The target is a plasmid stabilization protein from Frankia, or possibly one domain of it: MSDLYDVQWSRSARRAIAEELPESVASAVLKLATGPLREEPRRVGKPLHEPFDGLWSARRATYRVIYSIDDDKRLVMIEMVKRRRHSYRP

The starting binder is a nanobody: QVQLQESGGGLVQAGSSLRLACAATGSIFRILTMGWYRQAPGKQRGMVAIIAESGIIKYADSVKGRFTISRDNAKNTVYLQMNSLKPEDTATYYCHALAEVEQGRYNTLLRYWGQGTQVTVSS

Folding the sequences together gives this model.
């Protein structure tokens, strides 16, 4: 079978999942991270441009995940997770 | 693998108290968050209380002032003291943990759920 990537989380991403995000959003991010992101990280998101070269972004309805891919280690590092909003807030 | 074992549920009269406990066992590197969710028949599962490793606690509005969550990190155990119980608190209560566990060559974050324990509050 194809090799899966392992997934690690930055301190900021761990804090977001554990403490900052609504439970429903955190759950959705964890489902992405434990499935599609491990399987095909380059298909799940898109590469970012300058000044963020080397990072990737996966966007979904309620969240955005920023990550890097290390093929030598077969590792995806989730650097940041943000909740997505539809409009301006007060 | 991580297993969560709840205890302390039961049938009580309104106004009574119950204390739930949940112990996590297995191949655990670190538990970032533990807590309790509940689900009544025909309703969606909802957060009741969560306690992070950092000590930050969140409560559902419906239980604030009546329920107290606490955590014993040495035992990987979370407790929920439920006072002034109401019929509306009737539900299956599920222990929840966000744990760092071994996956392949590295550790990662996974969510775990207990089997649930029934709390029934009669009027």
């Amino acid at each position: 079978m194809s090799d899966l990537y392992d997934v690690q989380w930055s301190r900021s991403a761990r804090r977001a999942i554990a403490e900052e995000l609504p439970e429903s959003v955190a759950s959705a991010v964890l489902k992405l991270a434990t499935g599609p992101l491990r399987e095909e990280p380059r298909r799940v998101g898109k590469p970012l441009h300058e000044p963020f070269d080397g990072l990737w972004s996966a966007r979904r309805a309620t969240y955005r995940v920023i990550y890097s891919i290390d093929d030598d280690k077969r590792l995806v590092m989730i650097e940041m997770v943000k909740r997505r909003r539809h409009s301006y807030r007060p | 693998q991580v297993q969560l074992q709840e205890s302390g549920g039961g049938l009580v009269q309104a106004g009574s108290s119950l204390r739930l406990a949940c112990a996590a066992t297995g191949s655990i590197f670190r538990i970032l968050t533990m807590g309790w969710y509940r689900q009544a028949p025909g309703k969606q599962r909802g957060m009741v209380a969560i306690i992070a490793e950092s000590g930050i606690i969140k409560y559902a509005d419906s239980v604030k002032g009546r329920f107290t969550i606490s955590r014993d990190n040495a035992k990987n155990t979370v407790y929920l003291q439920m006072n002034s119980l109401k019929p509306e608190d009737t539900a299956t209560y599920y222990c929840h943990a966000l744990a760092e566990v071994e996956q392949g060559r590295y550790n990662t974050l996974l969510r775990y759920w207990g089997q649930g324990t029934q709390v029934t509050v009669s009027s």

Numbering runs sequentially along each chain, without an antibody numbering scheme. The site takes in a target strand (V7 to W9), a helix carrying R14, R15, I17 and A18, and the acidic E19 and E23 beyond it. At the start, the binder's CDR3 lies along the strand, CDR1 meets the helix and CDR2 faces E19. Every structure and outcome here is computed, with nothing measured.

## Round 1

Is it correct to say that T33N, Q103T and R111D together are predicted to outperform the starting design?

Prediction: No, they underperform.

In CDR1, T33 only grazes the target's A18. In CDR3, Q103 hydrogen-bonds to the target's R38, and R111 forms a salt bridge with its E23. The variant cannot be placed reliably, so no single substitution can be blamed.

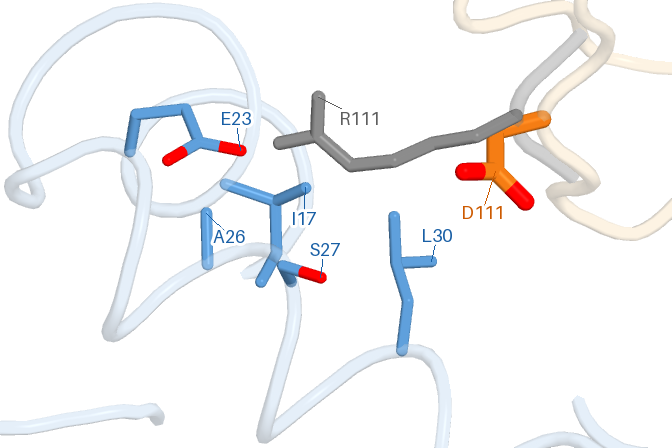
R111D near the target's I17, E23, A26, S27 and L30, with the old side chain gray, the new one orange and target residues blue. Dashes in these pictures mark polar contacts in a single prediction; the text goes by what most predictions agree on, which may be fewer bonds.

## Round 2

Do I56K, N107S and R111D compromise predicted binding relative to the starting design?

Prediction: No, they improve it greatly, and all three carry forward.

The binder shifts. In CDR3, N107 only brushed the target strand, whereas S107 pairs backbone to backbone with W9 and hydrogen-bonds to R14. In CDR2, K56 trades isoleucine's packing against the target's E19 for a hydrogen bond to its backbone. D111 gives up the salt bridge to E23, while the binder's E102 gains one to R14. The new strand pairing plausibly helps, though nothing is isolated.

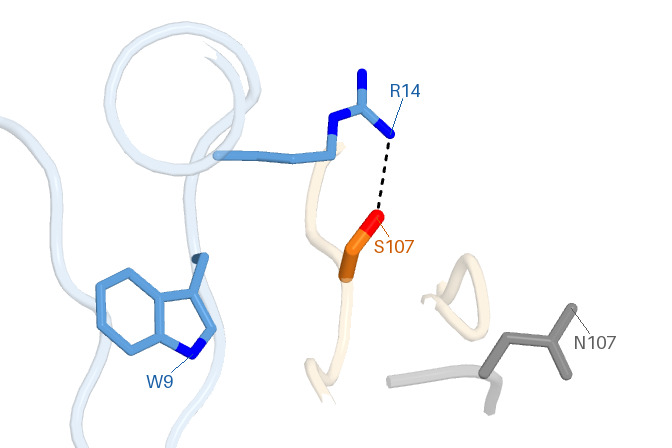
N107S with the target's W9 and R14, the old binder laid onto the new pose.

## Round 3

Would you expect Q103T alone to push affinity up or down from the best design so far?

Prediction: Neither direction, it seems, and Q103 stays.

In the shifted pose, Q103 hydrogen-bonds to the target's Q8. Threonine's hydroxyl does the same, which may explain the tie.

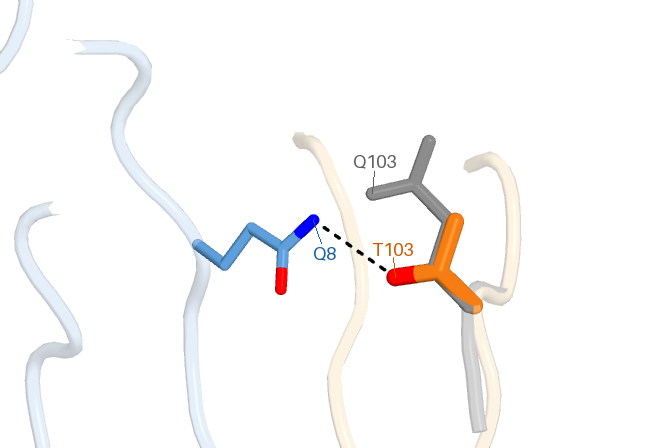
Q103T beside the target's Q8.

## Round 4

Is it correct to expect I50N with L98V to outperform the best design so far?

Prediction: No, the pair underperforms.

I50 in CDR2 rests against the target's E23, which asparagine hardly reaches. L98 in CDR3 lies against the target's A18, while the shorter valine merely skims L30. Both substitutions remove nonpolar surface, probably loosening the fit.

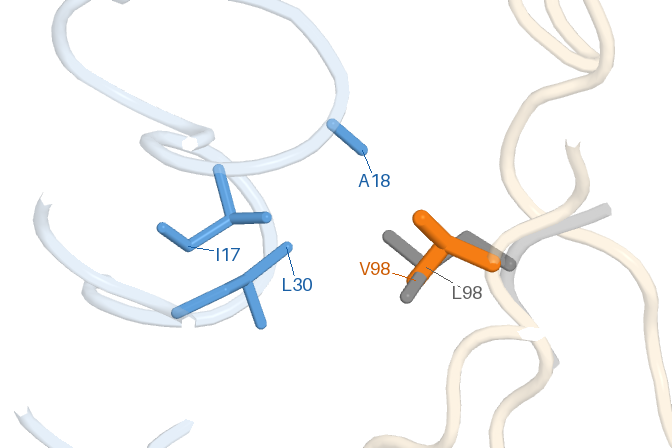
L98V near the target's I17, A18 and L30.

## Round 5

Do R30S, A99T and Q103T compromise predicted binding?

Prediction: Yes, they weaken it.

Neither position 30 in CDR1 nor 99 in CDR3 keeps hold of the target, before or after. T103 loses the hydrogen bond to the target's Q8 this time, but the contacts otherwise explain little.

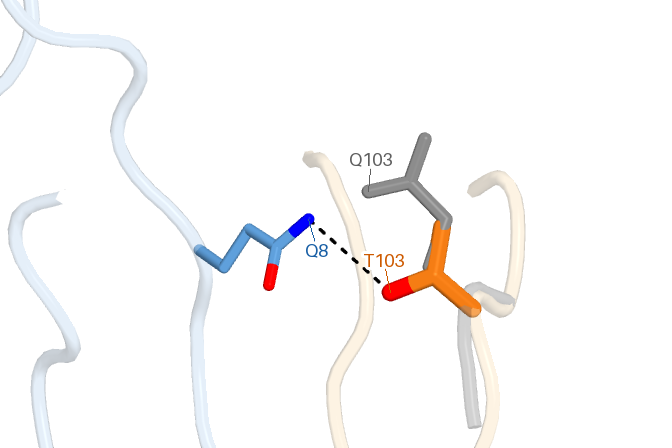
Q103T and the target's Q8.

## Round 6

Which way do L32F, L98R and Y106I push predicted affinity?

Prediction: Down, and a long way.

L32 in CDR1 and L98 both touch the target's A18. Y106 in CDR3 spreads over the target's Q8, W9, S10, M77 and E79, hydrogen-bonding to the last. No dependable complex emerges for the variant. Crowding, a buried charge or the loss of tyrosine's ring and hydroxyl could each contribute.

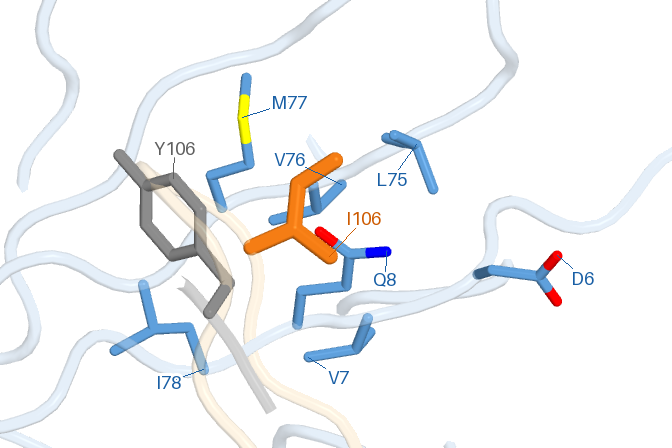
Y106I, laid onto the earlier design's pose, near the target's D6 to Q8 and L75 to I78.

## Round 7

Is it fair to say that A99T with Q103T is predicted to beat the best design so far?

Prediction: No, performance is on par, and neither is kept.

Position 99 stays clear of the target, and T103 only brushes its Q8, so that hydrogen bond looks dispensable. Round 5 differs only by R30S, which implicates that substitution in the earlier decline, although contacts do not show why.

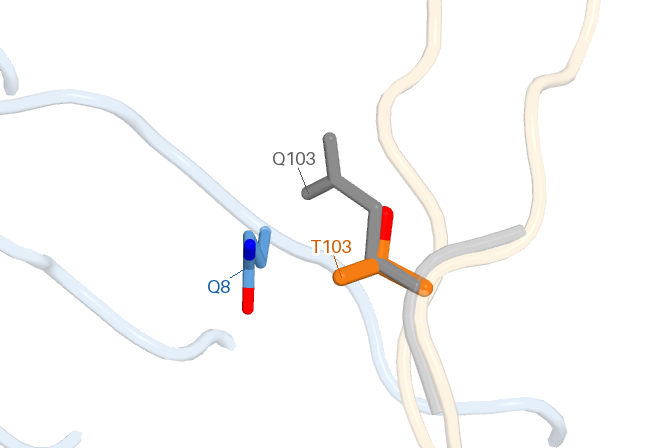
Q103T next to the target's Q8.

## Round 8

Do T33R and E53D compromise predicted binding?

Prediction: No, they improve it, and both join the best design so far.

R33 keeps threonine's contact with the target's A18 and reaches further to hydrogen-bond with the I17 backbone. In CDR2, E53 had no lasting partner, but the shorter D53 forms a salt bridge with the target's R15. The binder's G104 and R105 also gain backbone hydrogen bonds to the target's R14 and R11, while its E102 loses a salt bridge. Either substitution, or both, may drive the gain.

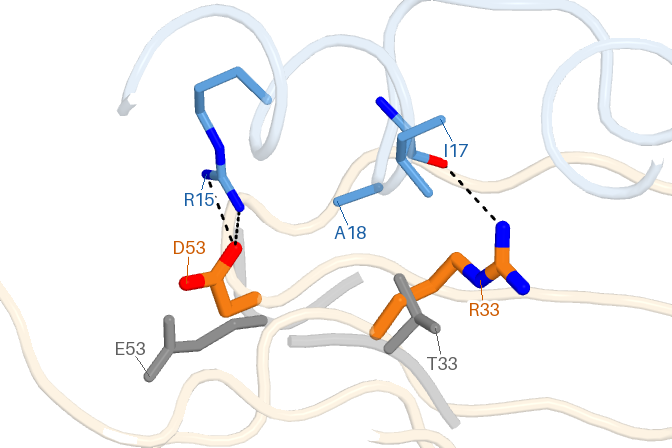
T33R and E53D with the target's R15, I17 and A18.

## Round 9

What is your view: does S107N move predicted affinity up or down?

Prediction: Sharply down.

Serine pairs with the backbone of the target's W9 and leans on R14, while asparagine bonds through the backbone with Q8 instead. The binder shifts, R33 loses its bond to the target's I17, and D111 lands near the similarly charged E23. This lone substitution suggests that position 107 governs how CDR3 lines up with the strand.

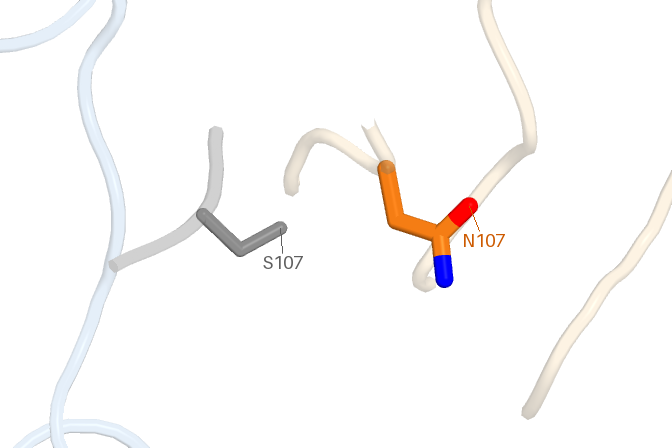
S107N, with the old binder laid onto the new pose and no target residue close enough to be drawn.

## Round 10

Is it correct that E100H with G104L should outperform the best design so far?

Prediction: No, it falls far short.

Both sit in CDR3, where E100 forms a salt bridge with the target's R14 and the G104 backbone bonds to R11 and R14. Histidine removes the negative charge, and leucine may forbid a turn that glycine allows. These remain inferences, since the variant's placement is uncertain.

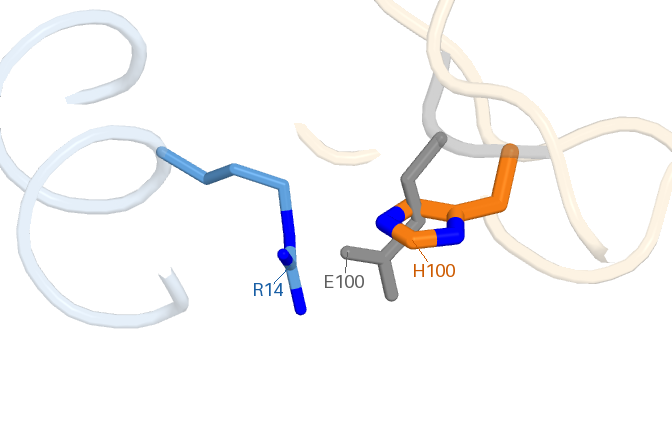
E100H near the target's R14, the variant laid onto the earlier design's pose.

## Round 11

Do R33T, D53E and S107N compromise predicted binding?

Prediction: Yes, severely.

All three restore starting residues, removing the hydrogen bond to the target's I17, the salt bridge to R15 and the pairing with W9. The binder shifts, and its T108 bonds to the target's V7 as it did originally. K56 and D111 are still present, so they appear insufficient to hold the newer pose.

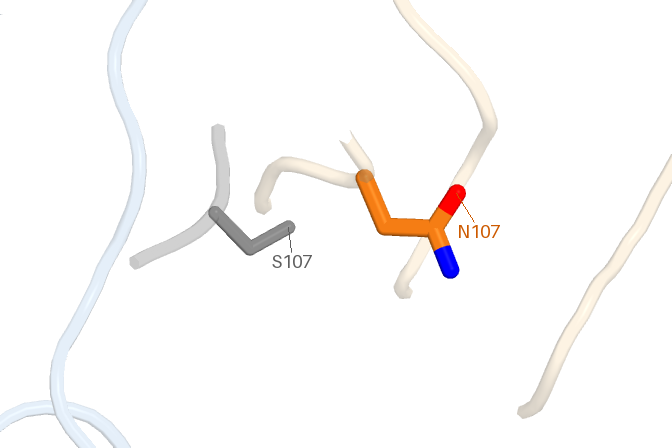
S107N, the old binder laid onto the new pose, with no target residue near enough to draw.

## Round 12

Would you expect D53E, K56R and Y106W to raise or lower affinity?

Prediction: They lower it.

R56 keeps lysine's bond to the target's E19 backbone. W106 covers much the same surface as tyrosine but lacks its hydrogen bond to the target's E79. E53 loses the salt bridge to R15, and the binder's G104 and R105 lose their backbone bonds. Even conservative exchanges can disturb polar geometry.

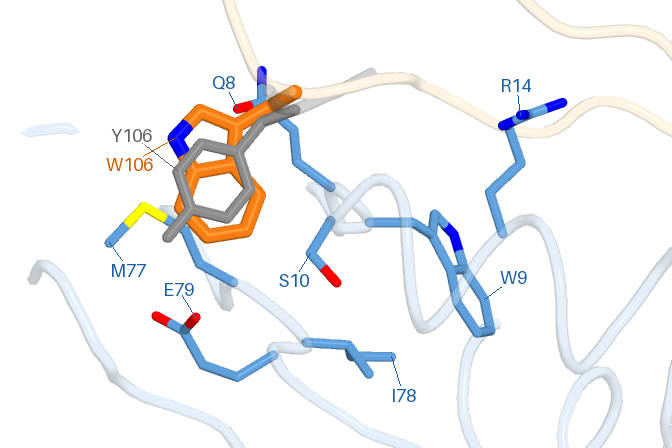
Y106W among the target's Q8, W9, S10, R14, M77, I78 and E79.

## Round 13

Is it correct to expect D53E with Q103V to outperform the best design so far?

Prediction: No, it underperforms by a wide margin.

Position 103 has no persistent contact here as either residue. E53 again misses the target's R15, and the backbone bonds from the binder's G104 and R105 again vanish. The repetition suggests that aspartate's shorter reach suits this spot, though valine may also alter the loop.

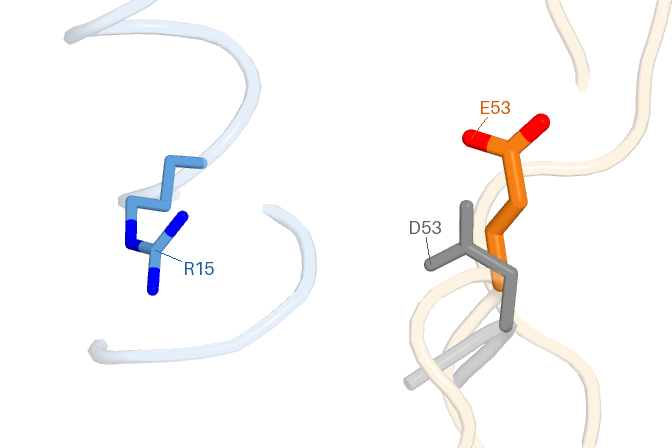
D53E beside the target's R15.

## Round 14

Do R33S and L109Q compromise predicted binding?

Prediction: Yes, heavily.

L109 in CDR3 nestles among the target's W9, R14 and I17, a largely greasy setting that probably suits glutamine poorly. Serine at 33 is likely too short to reach the target's I17 backbone. With no trustworthy pose for the variant, neither idea can be checked.

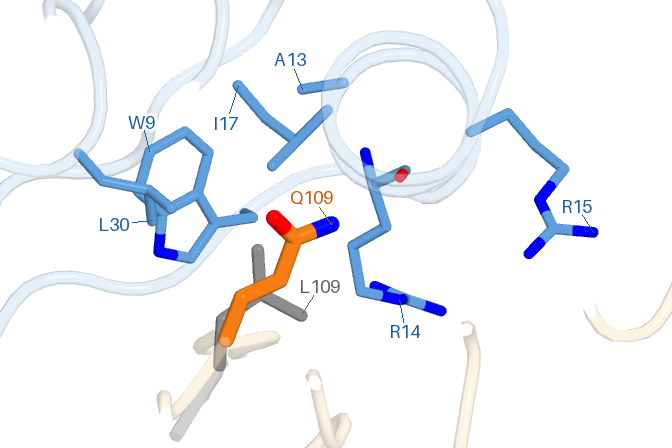
L109Q, laid onto the earlier design's pose, near the target's W9, A13, R14, R15, I17 and L30.

## Round 15

In which direction do L98V, T108L and L109D send predicted affinity?

Prediction: Far down.

L98 contacts the target's I17 and A18, while T108 in CDR3 only skims the strand. The variant finds no convincing placement. Valine trims the packing, and aspartate would put a charge beside the target's W9 and I17, again suggesting that 109 should stay nonpolar.

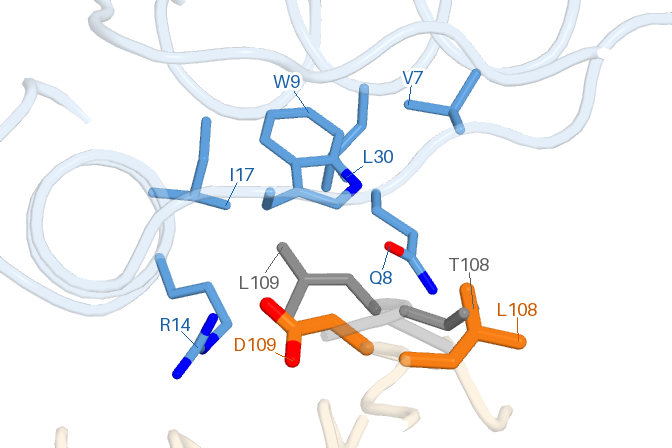
L109D and T108L, laid onto the earlier design's pose, near the target's V7 to W9, R14, I17 and L30.

## Round 16

Is it correct to say that S107F is predicted to outperform the best design so far?

Prediction: Yes, it does, and F107 carries forward.

Phenylalanine preserves the backbone pairing with the target's W9 and lies against both R11 and R14. Aromatic rings sit well on arginine side chains, which may outweigh the contacts lost by the binder's L98 and G104. Small size is evidently unnecessary here: serine and phenylalanine both allow the pairing, though why asparagine does not is unclear.

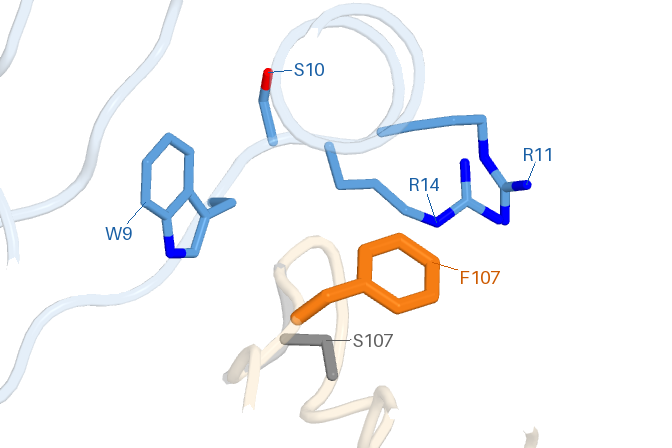
S107F with the target's W9, S10, R11 and R14.

## Round 17

Do K58F and E100Y compromise predicted binding?

Prediction: Yes, they weaken it.

K58 in CDR2 hydrogen-bonds to the backbone of the target's E19 and L21, whereas phenylalanine can only lean on E19. Y100 still touches the target's R14 but cannot form glutamate's salt bridge. Packing seems a poor replacement for these polar links.

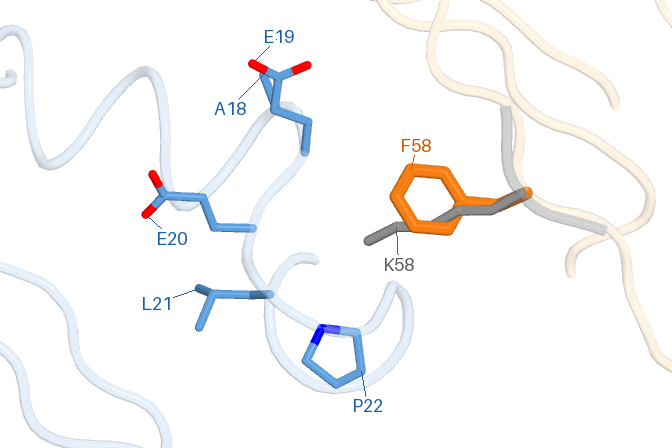
K58F near the target's A18, E19, E20, L21 and P22.

## What this target wants

The best design overall comes from round 16 and carries T33R, E53D, I56K, N107F and R111D. It is predicted to bind far better than the start, with a confidently modelled interface.

Its sequence is: QVQLQESGGGLVQAGSSLRLACAATGSIFRILRMGWYRQAPGKQRGMVAIIADSGKIKYADSVKGRFTISRDNAKNTVYLQMNSLKPEDTATYYCHALAEVEQGRYFTLLDYWGQGTQVTVSS

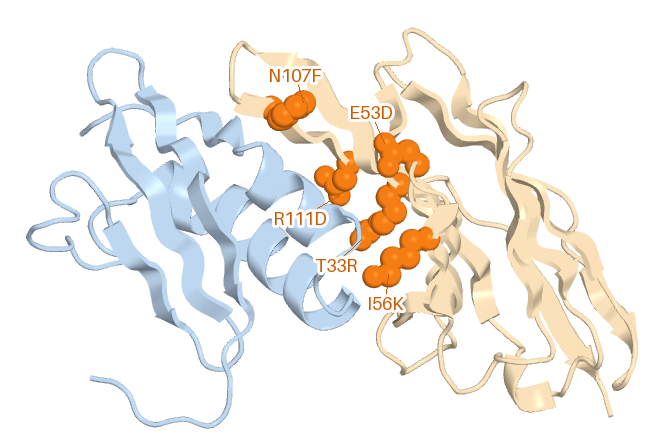
The final complex, with the target pale blue, the binder pale orange and side chains that differ from the start as orange spheres.

The predictions favor a CDR3 that pairs with the backbone of the target's W9 through position 107, where phenylalanine does best of the residues tried. Beside it, they favor tyrosine at 106, spanning the target's strands and bonding to E79, and leucine at 109 against W9 and I17.

They also favor complementary charge, with the binder's D53 and E100 meeting the target's R15 and R14. Long hydrogen-bond donors at 33, 56 and 58 reach the target backbone at I17, E19 and L21, while the binder's Y37, M47 and I50 surround E23. Positions 99 and 103 tolerate threonine.

The clearest thing to avoid is asparagine at 107. The predictions also discourage glutamate at 53, polar residues at 109, serine at 30 and the loss of E100 or K58, though these were tried only alongside other substitutions.